# Tuning a minibinder against a BFN domain protein

The target is a BFN domain-containing protein from unclassified Candidatus Omnitrophota.

Target sequence, possibly one domain of the protein: MKLTKIYSLIFIPPLAQYVVTLEEADGSRLIPIWIGISEGASIAMVLEGEKFKRPLTHDLTVNLIKALGGSLEKIIISDLKENAYYATLILKQGERSLEIDSRPSDAIALAVRTGAPIFVEEKVLALCPVINKPISEDEVKNFEKEIENLRPEDFFKKLDESPPQEGLE

Starting binder: RRFRFSDDDDDDATLYLIKDGRTREIEVSINFDRLRESAEAAGVDNVDVFIVYVVVPFILALQ

The two are predicted to dock like this:
Amino acid sequence: MKLTKIYSLIFIPPLAQYVVTLEEADGSRLIPIWIGISEGASIAMVLEGEKFKRPLTHDLTVNLIKALGGSLEKIIISDLKENAYYATLILKQGERSLEIDSRPSDAIALAVRTGAPIFVEEKVLALCPVINKPISEDEVKNFEKEIENLRPEDFFKKLDESPPQEGLE
Amino acid sequence: RRFRFSDDDDDDATLYLIKDGRTREIEVSINFDRLRESAEAAGVDNVDVFIVYVVVPFILALQ
Repeated sequence: MKLTKIYSLIFIPPLAQYVVTLEEADGSRLIPIWIGISEGASIAMVLEGEKFKRPLTHDLTVNLIKALGGSLEKIIISDLKENAYYATLILKQGERSLEIDSRPSDAIALAVRTGAPIFVEEKVLALCPVINKPISEDEVKNFEKEIENLRPEDFFKKLDESPPQEGLE
Repeated sequence: RRFRFSDDDDDDATLYLIKDGRTREIEVSINFDRLRESAEAAGVDNVDVFIVYVVVPFILALQ
């Protein structure tokens, strides 16, 4: 599995959607993960350094883990099946290791609050659409020109399948 | 400076990029309804996810 960091979070109001992009440790690729508006807002608040006046659900979850003598060791974006991402929380409680299924959005929201590392399984990296990092100014101009003339048929020729997703409704 | 996939000025939208502890506003001229319609005509399974994967590389290319 590969270690990643949050590269960016994008809010797209016309779609009522957030997208989190994860950067591989060697910095060559970005993994886009589509997430719901409430989970994305939870992540955004941490990334922007905002503090709520009262605990949010993700803050409550962290507090409950701690109250039970546990810690979040890491999260893993663990599978990609039929256009859905899956995540696993790895909790440590004394010498116990616990695995908990999670949505990637909730897992990432807990990771940013705890500092837990974010991993992506190799099989997910092999299946997911990945984005090369932004590059030169000339390539940006070429990309702008491509988007201006983009048709879905041309896009599909560059992608051989629909993008994965998480957190529908 | 502005991204365009639109026939009209009415398609202006502000997107928000959160990176390095700061939020940047990115103004685009994208007709999301037209883009959705084109994706539907092409038989895309999840149109909203497709639109995100088209738009996200464009947003990131401007950084």

Structures and binding changes alike are computed, not measured, and reflect how each variant's predicted interface is rated.

## 1. Isoleucine 18 to alanine

Binder Ile18, on the second strand, makes a backbone hydrogen bond with target Leu9 and packs against Leu9, Ala44, Leu47 and Glu48. The predicted effect of alanine is strongly unfavorable for binding, so the starting design remains the parent, the design on which the next swap is made.

The variant cannot be placed on the target with confidence. Alanine can make the same backbone bond, which suggests that strand pairing needs the support of a substantial nonpolar side chain here.

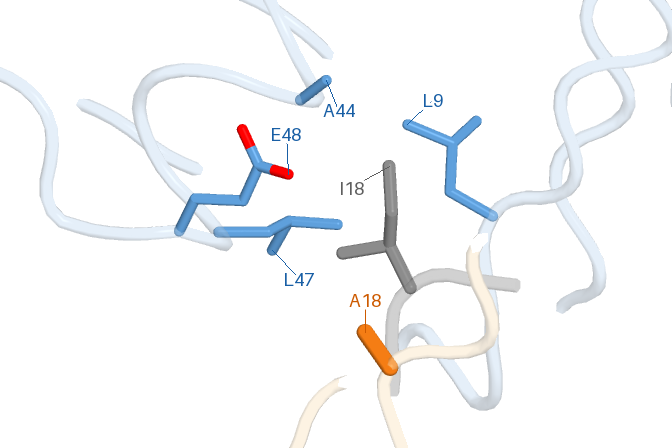
Isoleucine 18 (gray) to alanine (orange), overlaid on the parent's pose, with target Leu9, Ala44, Leu47 and Glu48 in blue. Dashes in these pictures mark polar contacts in a single prediction; a bond that most other predictions lack is treated as absent in the text.

## 2. Lysine 19 to isoleucine

Next along the binder strand, Lys19 lies against target Tyr7 and Ser8. The isoleucine variant is modelled as a severely compromised binder and is dropped.

No reliable complex emerges, so there are no new contacts to inspect. Lysine's flexible chain and charged tip may suit these hydroxyl-bearing neighbors better than a stiff, branched hydrocarbon does.

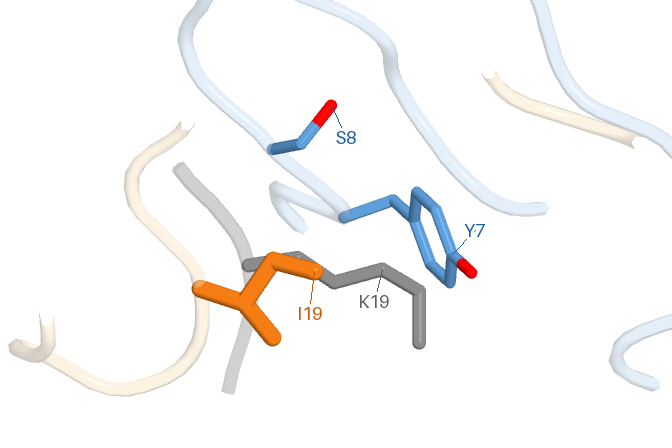
Lysine 19 to isoleucine, beside target Tyr7 and Ser8.

## 3. Aspartate 48 to glutamine

Asp48, in the binder's second helix, only grazes target Leu15. With glutamine, the prediction flags a possible affinity gain, and this variant becomes the parent.

Gln48 hydrogen-bonds to target Gln17 and rests against Trp34, probably because its longer, neutral side chain reaches partners that aspartate cannot. Elsewhere, binder Leu35 picks up target Pro152 and Phe156, and binder Ser38 also meets Phe156, while binder Ile18, Val49 and Val52 give up some packing.

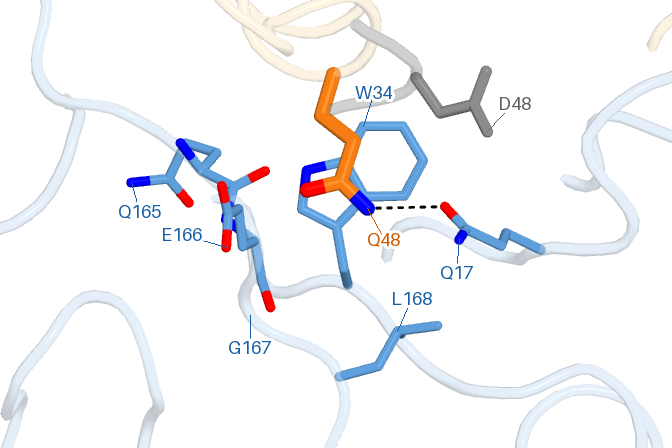
Aspartate 48 to glutamine, with target Gln17, Trp34 and the stretch from Gln165 to Leu168.

## 4. Glycine 21 to methionine

Gly21 sits in a binder loop, in marginal contact with target Leu47. The computed effect of methionine is highly unfavorable for binding, and glycine stays.

The variant has no dependable pose, leaving the cause open. Glycine permits backbone angles that other residues resist, so the loop may need it to turn, or there may be no room for a side chain.

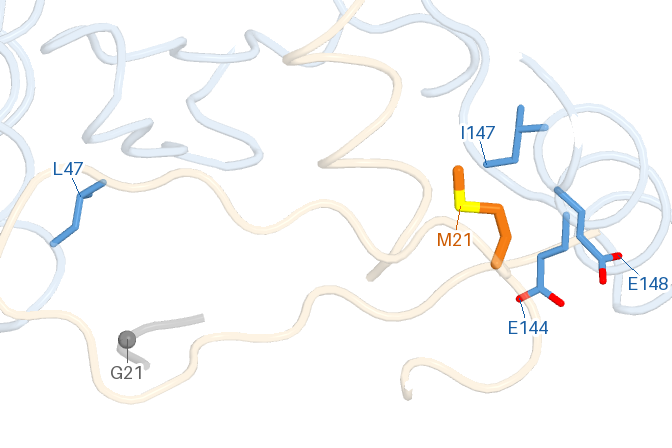
Glycine 21 to methionine, overlaid on the parent's pose, with target Leu47, Glu144, Ile147 and Glu148.

## 5. Serine 38 to tryptophan

Ser38, in the binder's first helix, touches target Phe156. The tryptophan variant is predicted to bind about as well as the parent, which is kept.

Trp38 spreads across target Pro152, Glu153 and Phe156. The site evidently has room for a large ring, but covering more surface does not by itself improve a design.

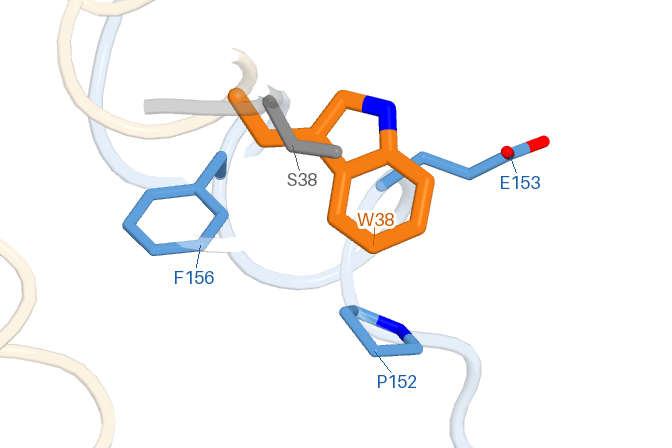
Serine 38 to tryptophan, near target Pro152, Glu153 and Phe156.

## 6. Leucine 17 to lysine

Binder Leu17, on the second strand, packs against target Ile10. Lysine is flagged for a possible large loss of predicted affinity, and the parent is unchanged.

The prediction cannot settle on a bound arrangement. A likely reason is that the swap breaks a nonpolar pairing and puts a charge where shedding water is costly.

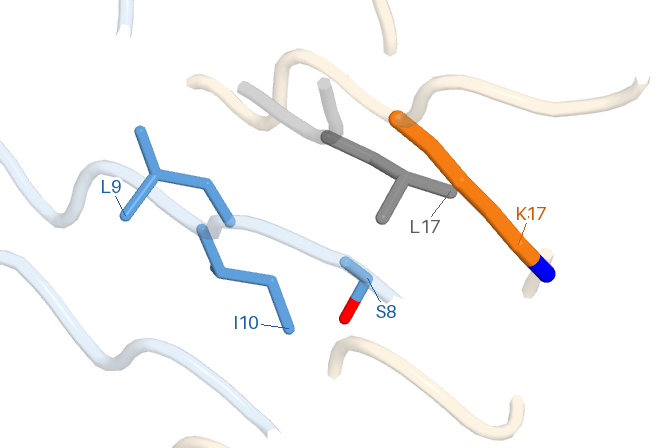
Leucine 17 to lysine, overlaid on the parent's pose, with target Ser8, Leu9 and Ile10.

## 7. Phenylalanine 58 to leucine

Phe58, in the binder's second helix, leans on the target's helical residues Phe143, Glu144 and Ile147. The predicted effect of leucine is favorable for binding, and the swap joins Gln48 in the parent.

Leu58 keeps Phe143 and Ile147 but releases Glu144. Binder Val44 gains target Phe156, while binder Ile51 loses target Leu15. The smaller side chain may fit the two nonpolar partners without pressing a ring against the glutamate.

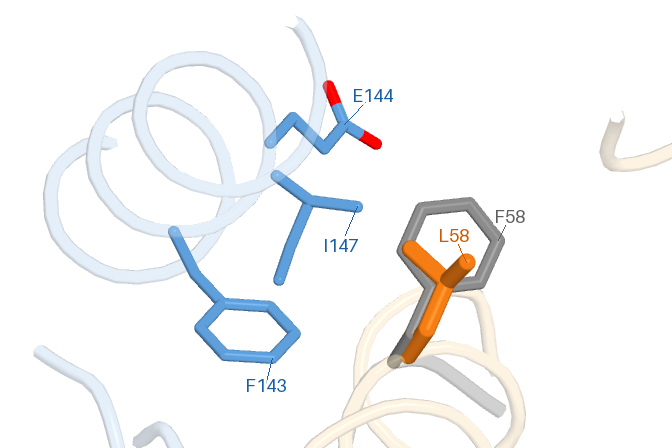
Phenylalanine 58 to leucine, facing target Phe143, Glu144 and Ile147.

## 8. Valine 52 to alanine

Val52, also in the binder's second helix, sits against target Pro32 and Trp34. The alanine variant behaves in the prediction as a compromised binder, so valine stays.

Ala52 still touches Pro32 but falls short of Trp34, and binder Val44 loses target Phe156. Alanine generally favors helices, yet that apparently cannot repay the lost packing against the tryptophan ring.

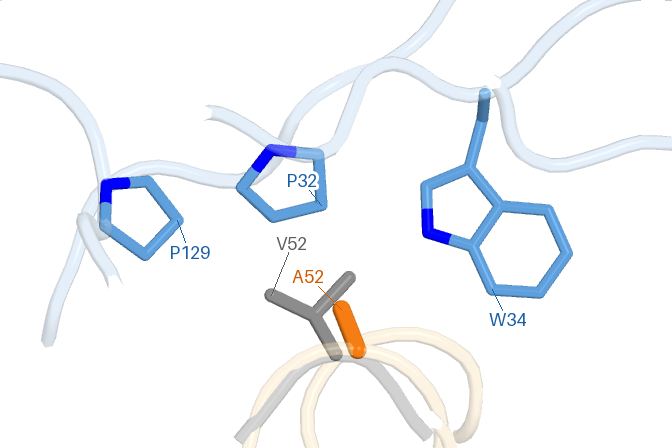
Valine 52 to alanine, with target Pro32, Trp34 and Pro129.

## 9. Leucine 58 to isoleucine

Binder Leu58 contacts target Phe143 and Ile147, and isoleucine keeps its size while moving the branch closer to the backbone. The prediction flags a possible affinity loss, and leucine is retained.

Ile58 has no consistent contact with the target. Some packing appears elsewhere, but binder Gln48 loses its hydrogen bond to target Gln17. Branching at the first side-chain carbon restricts orientation in a helix, which may keep isoleucine from reaching leucine's partners.

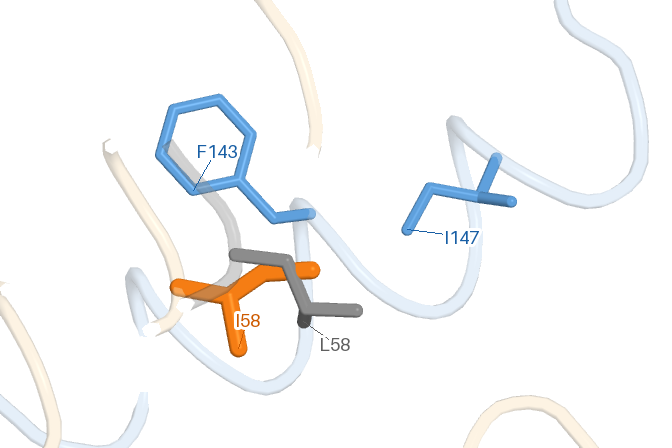
Leucine 58 to isoleucine, with target Phe143 and Ile147.

## 10. Leucine 60 to glutamate

Leu60, late in the binder's second helix, rests on target Tyr7. The modelled effect of glutamate is unfavorable for binding, and the swap is not kept.

Glu60 holds on to Tyr7, adds target Leu30, and hydrogen-bonds to target Ser8 and Thr21. These richer contacts do not explain the loss. Perhaps partly burying a carboxylate costs more than its new hydrogen bonds return.

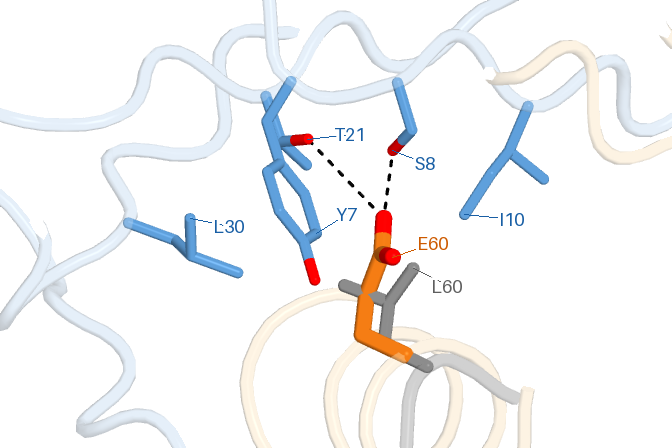
Leucine 60 to glutamate, among target Tyr7, Ser8, Ile10, Thr21 and Leu30.

## 11. Arginine 36 to tryptophan

Arg36, in the binder's first helix, just brushes target Leu15. The tryptophan variant is expected to be a weaker binder, so the parent stands.

Trp36 packs against that leucine, but the binder shifts. Binder Arg34 loses a salt bridge to target Glu153, and binder Leu35 leaves target Pro152 and Phe156. Although the second helix gains contacts, they seem not to offset what the first helix gives up.

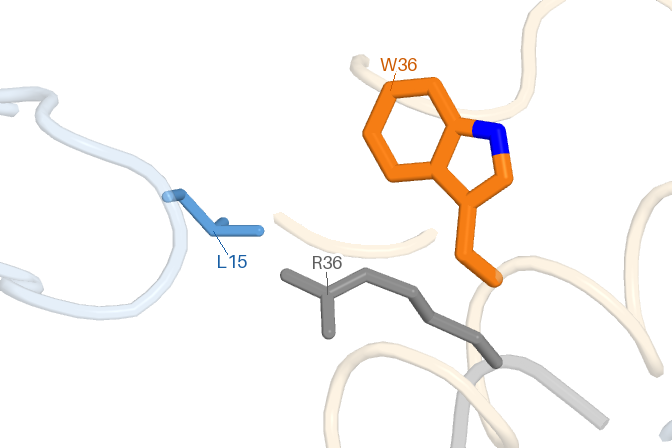
Arginine 36 to tryptophan, beside target Leu15.

## 12. Valine 56 to aspartate

Val56, in the binder's second helix, touches target Ile10 and Ile131. Aspartate raises a flag for a possible steep drop in computed affinity and is discarded.

No trustworthy pose is found. Aspartate is close to valine in size, so the probable trouble is its charge, which two isoleucine side chains cannot stabilize.

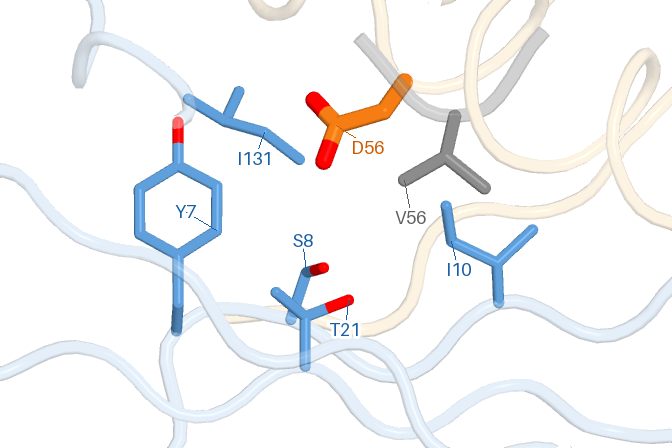
Valine 56 to aspartate, with target Tyr7, Ser8, Ile10, Thr21 and Ile131.

## 13. Alanine 39 to isoleucine

Ala39, in the binder's first helix, lies against target Phe156. The expected effect of isoleucine is unfavorable for binding, and alanine remains.

The binder moves, leaving Ile39 only glancing contact with target Leu15. Binder Arg36 gains a hydrogen bond to the backbone of target Pro14, but binder Leu35 and Ser38 both lose Phe156. A small residue here probably lets the helix approach that ring closely.

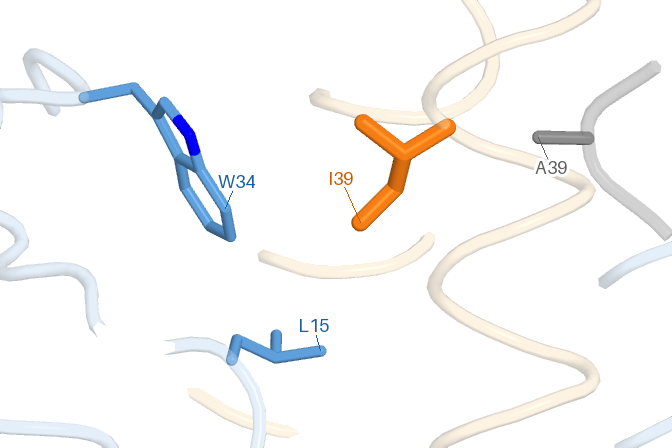
Alanine 39 to isoleucine, with the parent overlaid on the variant's pose, near target Leu15 and Trp34.

## 14. Phenylalanine 50 to valine

From the binder's second helix, Phe50 reaches target Pro152, Phe155 and Phe156. The valine variant is modelled as a much poorer binder and is set aside.

Val50 retains only Phe155. Binder Val54 also loses target Leu150, and the hydrogen bond from binder Gln48 to target Gln17 disappears. The phenyl ring appears to anchor the binder in an aromatic patch that valine is too short to span.

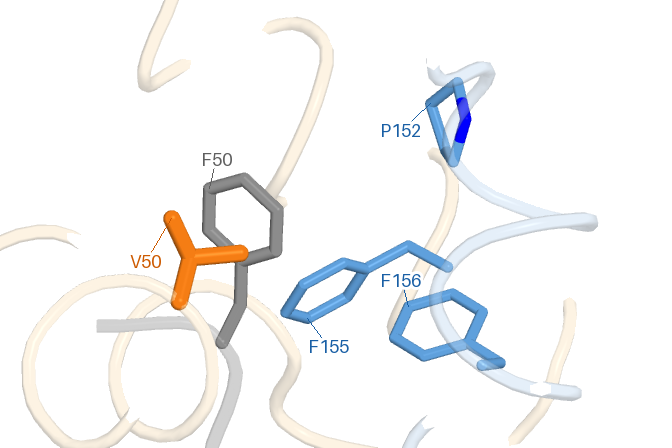
Phenylalanine 50 to valine, facing target Pro152, Phe155 and Phe156.

## 15. Isoleucine 18 to tryptophan

In the current parent, binder Ile18 pairs with the backbone of target Leu9 and contacts Leu9, Leu47 and Glu48. The prediction flags a possible affinity loss with tryptophan, so isoleucine stays.

Trp18 preserves the backbone bond, touches target Ile6, Ser8 and Leu47, and hydrogen-bonds to the Leu47 backbone. However, it no longer packs against Leu9 or Glu48, and binder Lys19 loses Ser8. Together with the larger setback from alanine, this suggests a site best filled by a medium-sized nonpolar residue.

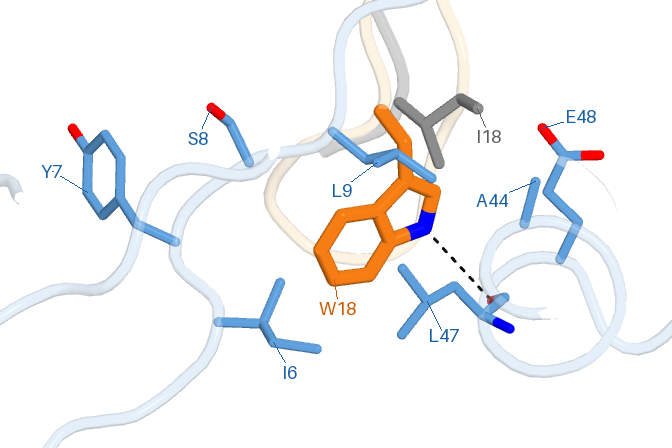
Isoleucine 18 to tryptophan, with target Ile6 through Leu9, Ala44, Leu47 and Glu48.

## 16. Leucine 15 to tryptophan

The binder's own Leu15, on its second strand, contacts target Ile12. The computed effect of tryptophan is favorable for binding, and it enters the parent alongside Gln48 and Leu58.

Trp15 covers both Ile12 and target Pro13. Binder Val54 gains target Ile147, while binder Val56 loses target Ile131. Aromatic faces often pack well against proline rings, which plausibly contributes to the gain.

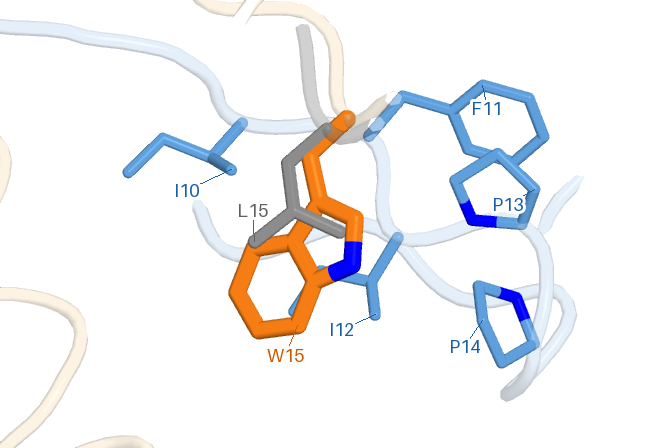
Leucine 15 to tryptophan, along target Ile10, Phe11, Ile12, Pro13 and Pro14.

## 17. Leucine 58 to methionine

Binder Leu58 still rests against target Phe143 and Ile147. The methionine variant behaves in the prediction as a binder roughly equivalent to the parent, which keeps leucine.

Met58 touches the same partners. Leucine and methionine both lack phenylalanine's bulky ring and isoleucine's early branch, which may be why they suit this position about equally.

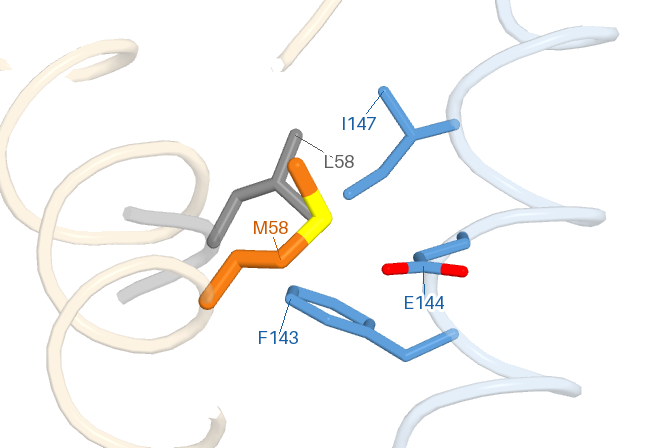
Leucine 58 to methionine, with target Phe143, Glu144 and Ile147.

## 18. Arginine 34 to tyrosine

In this parent, Arg34 of the binder's first helix makes only faint contact with target Glu153. Tyrosine is flagged as possibly making no difference to predicted affinity, and arginine stays.

Tyr34 hydrogen-bonds to Glu153 and packs against target Pro152, which binder Ser38 now touches too. These contacts may merely balance the loss of a positive charge near the glutamate.

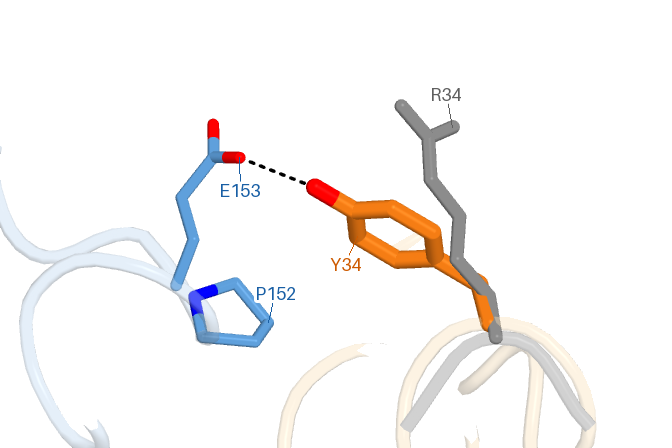
Arginine 34 to tyrosine, beside target Pro152 and Glu153.

## 19. Proline 57 to valine

Pro57 lies within the binder's second helix, against target Ile131 and Phe143. The predicted effect of valine is unfavorable for binding, and proline is retained.

Val57 keeps only Phe143, and the binder repositions. Despite some new packing, binder Arg1 loses its salt bridge to target Glu144, and binder Trp15 and Leu17 lose target Pro13 and Ile10, respectively. Proline often bends a helix, and here that shape may help helix and strand meet the target together.

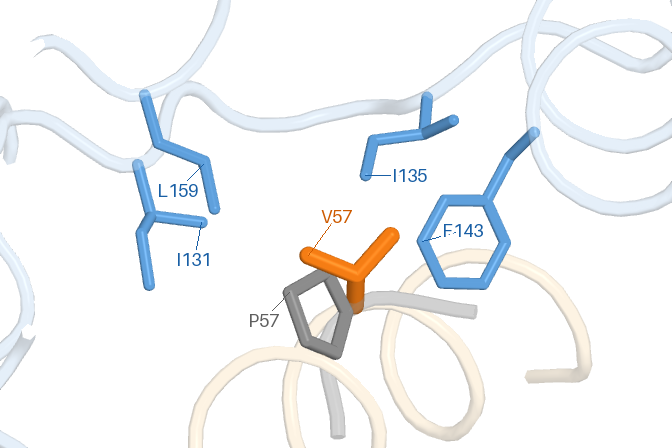
Proline 57 to valine, with target Ile131, Ile135, Phe143 and Leu159.

## The resulting design

The best design carries three swaps: leucine 15 to tryptophan, aspartate 48 to glutamine and phenylalanine 58 to leucine. Its interface is modelled with confidence, and it is predicted to bind far better than the starting design.

Final binder: RRFRFSDDDDDDATWYLIKDGRTREIEVSINFDRLRESAEAAGVDNVQVFIVYVVVPLILALQ

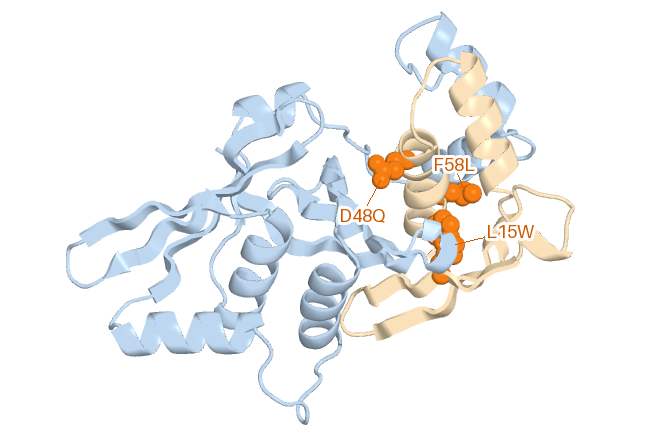
The whole final complex, with the target in pale blue, the binder in pale orange, and binder Trp15, Gln48 and Leu58 as orange spheres.

## What this target wants from a binder

The predictions favor a binder strand whose Tyr16 and Ile18 pair with the backbone of target Phe11 and Leu9, backed by well-fitted side chains. That means tryptophan at binder position 15 over target Ile12 and Pro13, leucine at 17 against target Ile10, and a medium-sized nonpolar residue at 18 against target Leu9 and Leu47. Binder Lys19 and Gly21 also look worth preserving, though each is compared with only one alternative.

Along the binder's second helix, the predictions favor glutamine at 48 to reach target Gln17 and Trp34, and an aromatic ring at 50 for target Pro152, Phe155 and Phe156. Valine suits position 52 against target Pro32 and Trp34, and position 56 against target Ile10. Proline is preferred at 57, followed by leucine or methionine at 58 against target Phe143 and Ile147. In the first helix, position 39 does better small, while 34 and 38 accept aromatic rings without clear benefit.

The predictions disfavor charges at the binder's nonpolar positions 17, 56 and 60, smaller side chains at 18, 50 and 52, tryptophan at 18 or 36, and isoleucine at 39 or 58. New contacts alone are a poor guide, since several swaps gain them and still lower predicted affinity.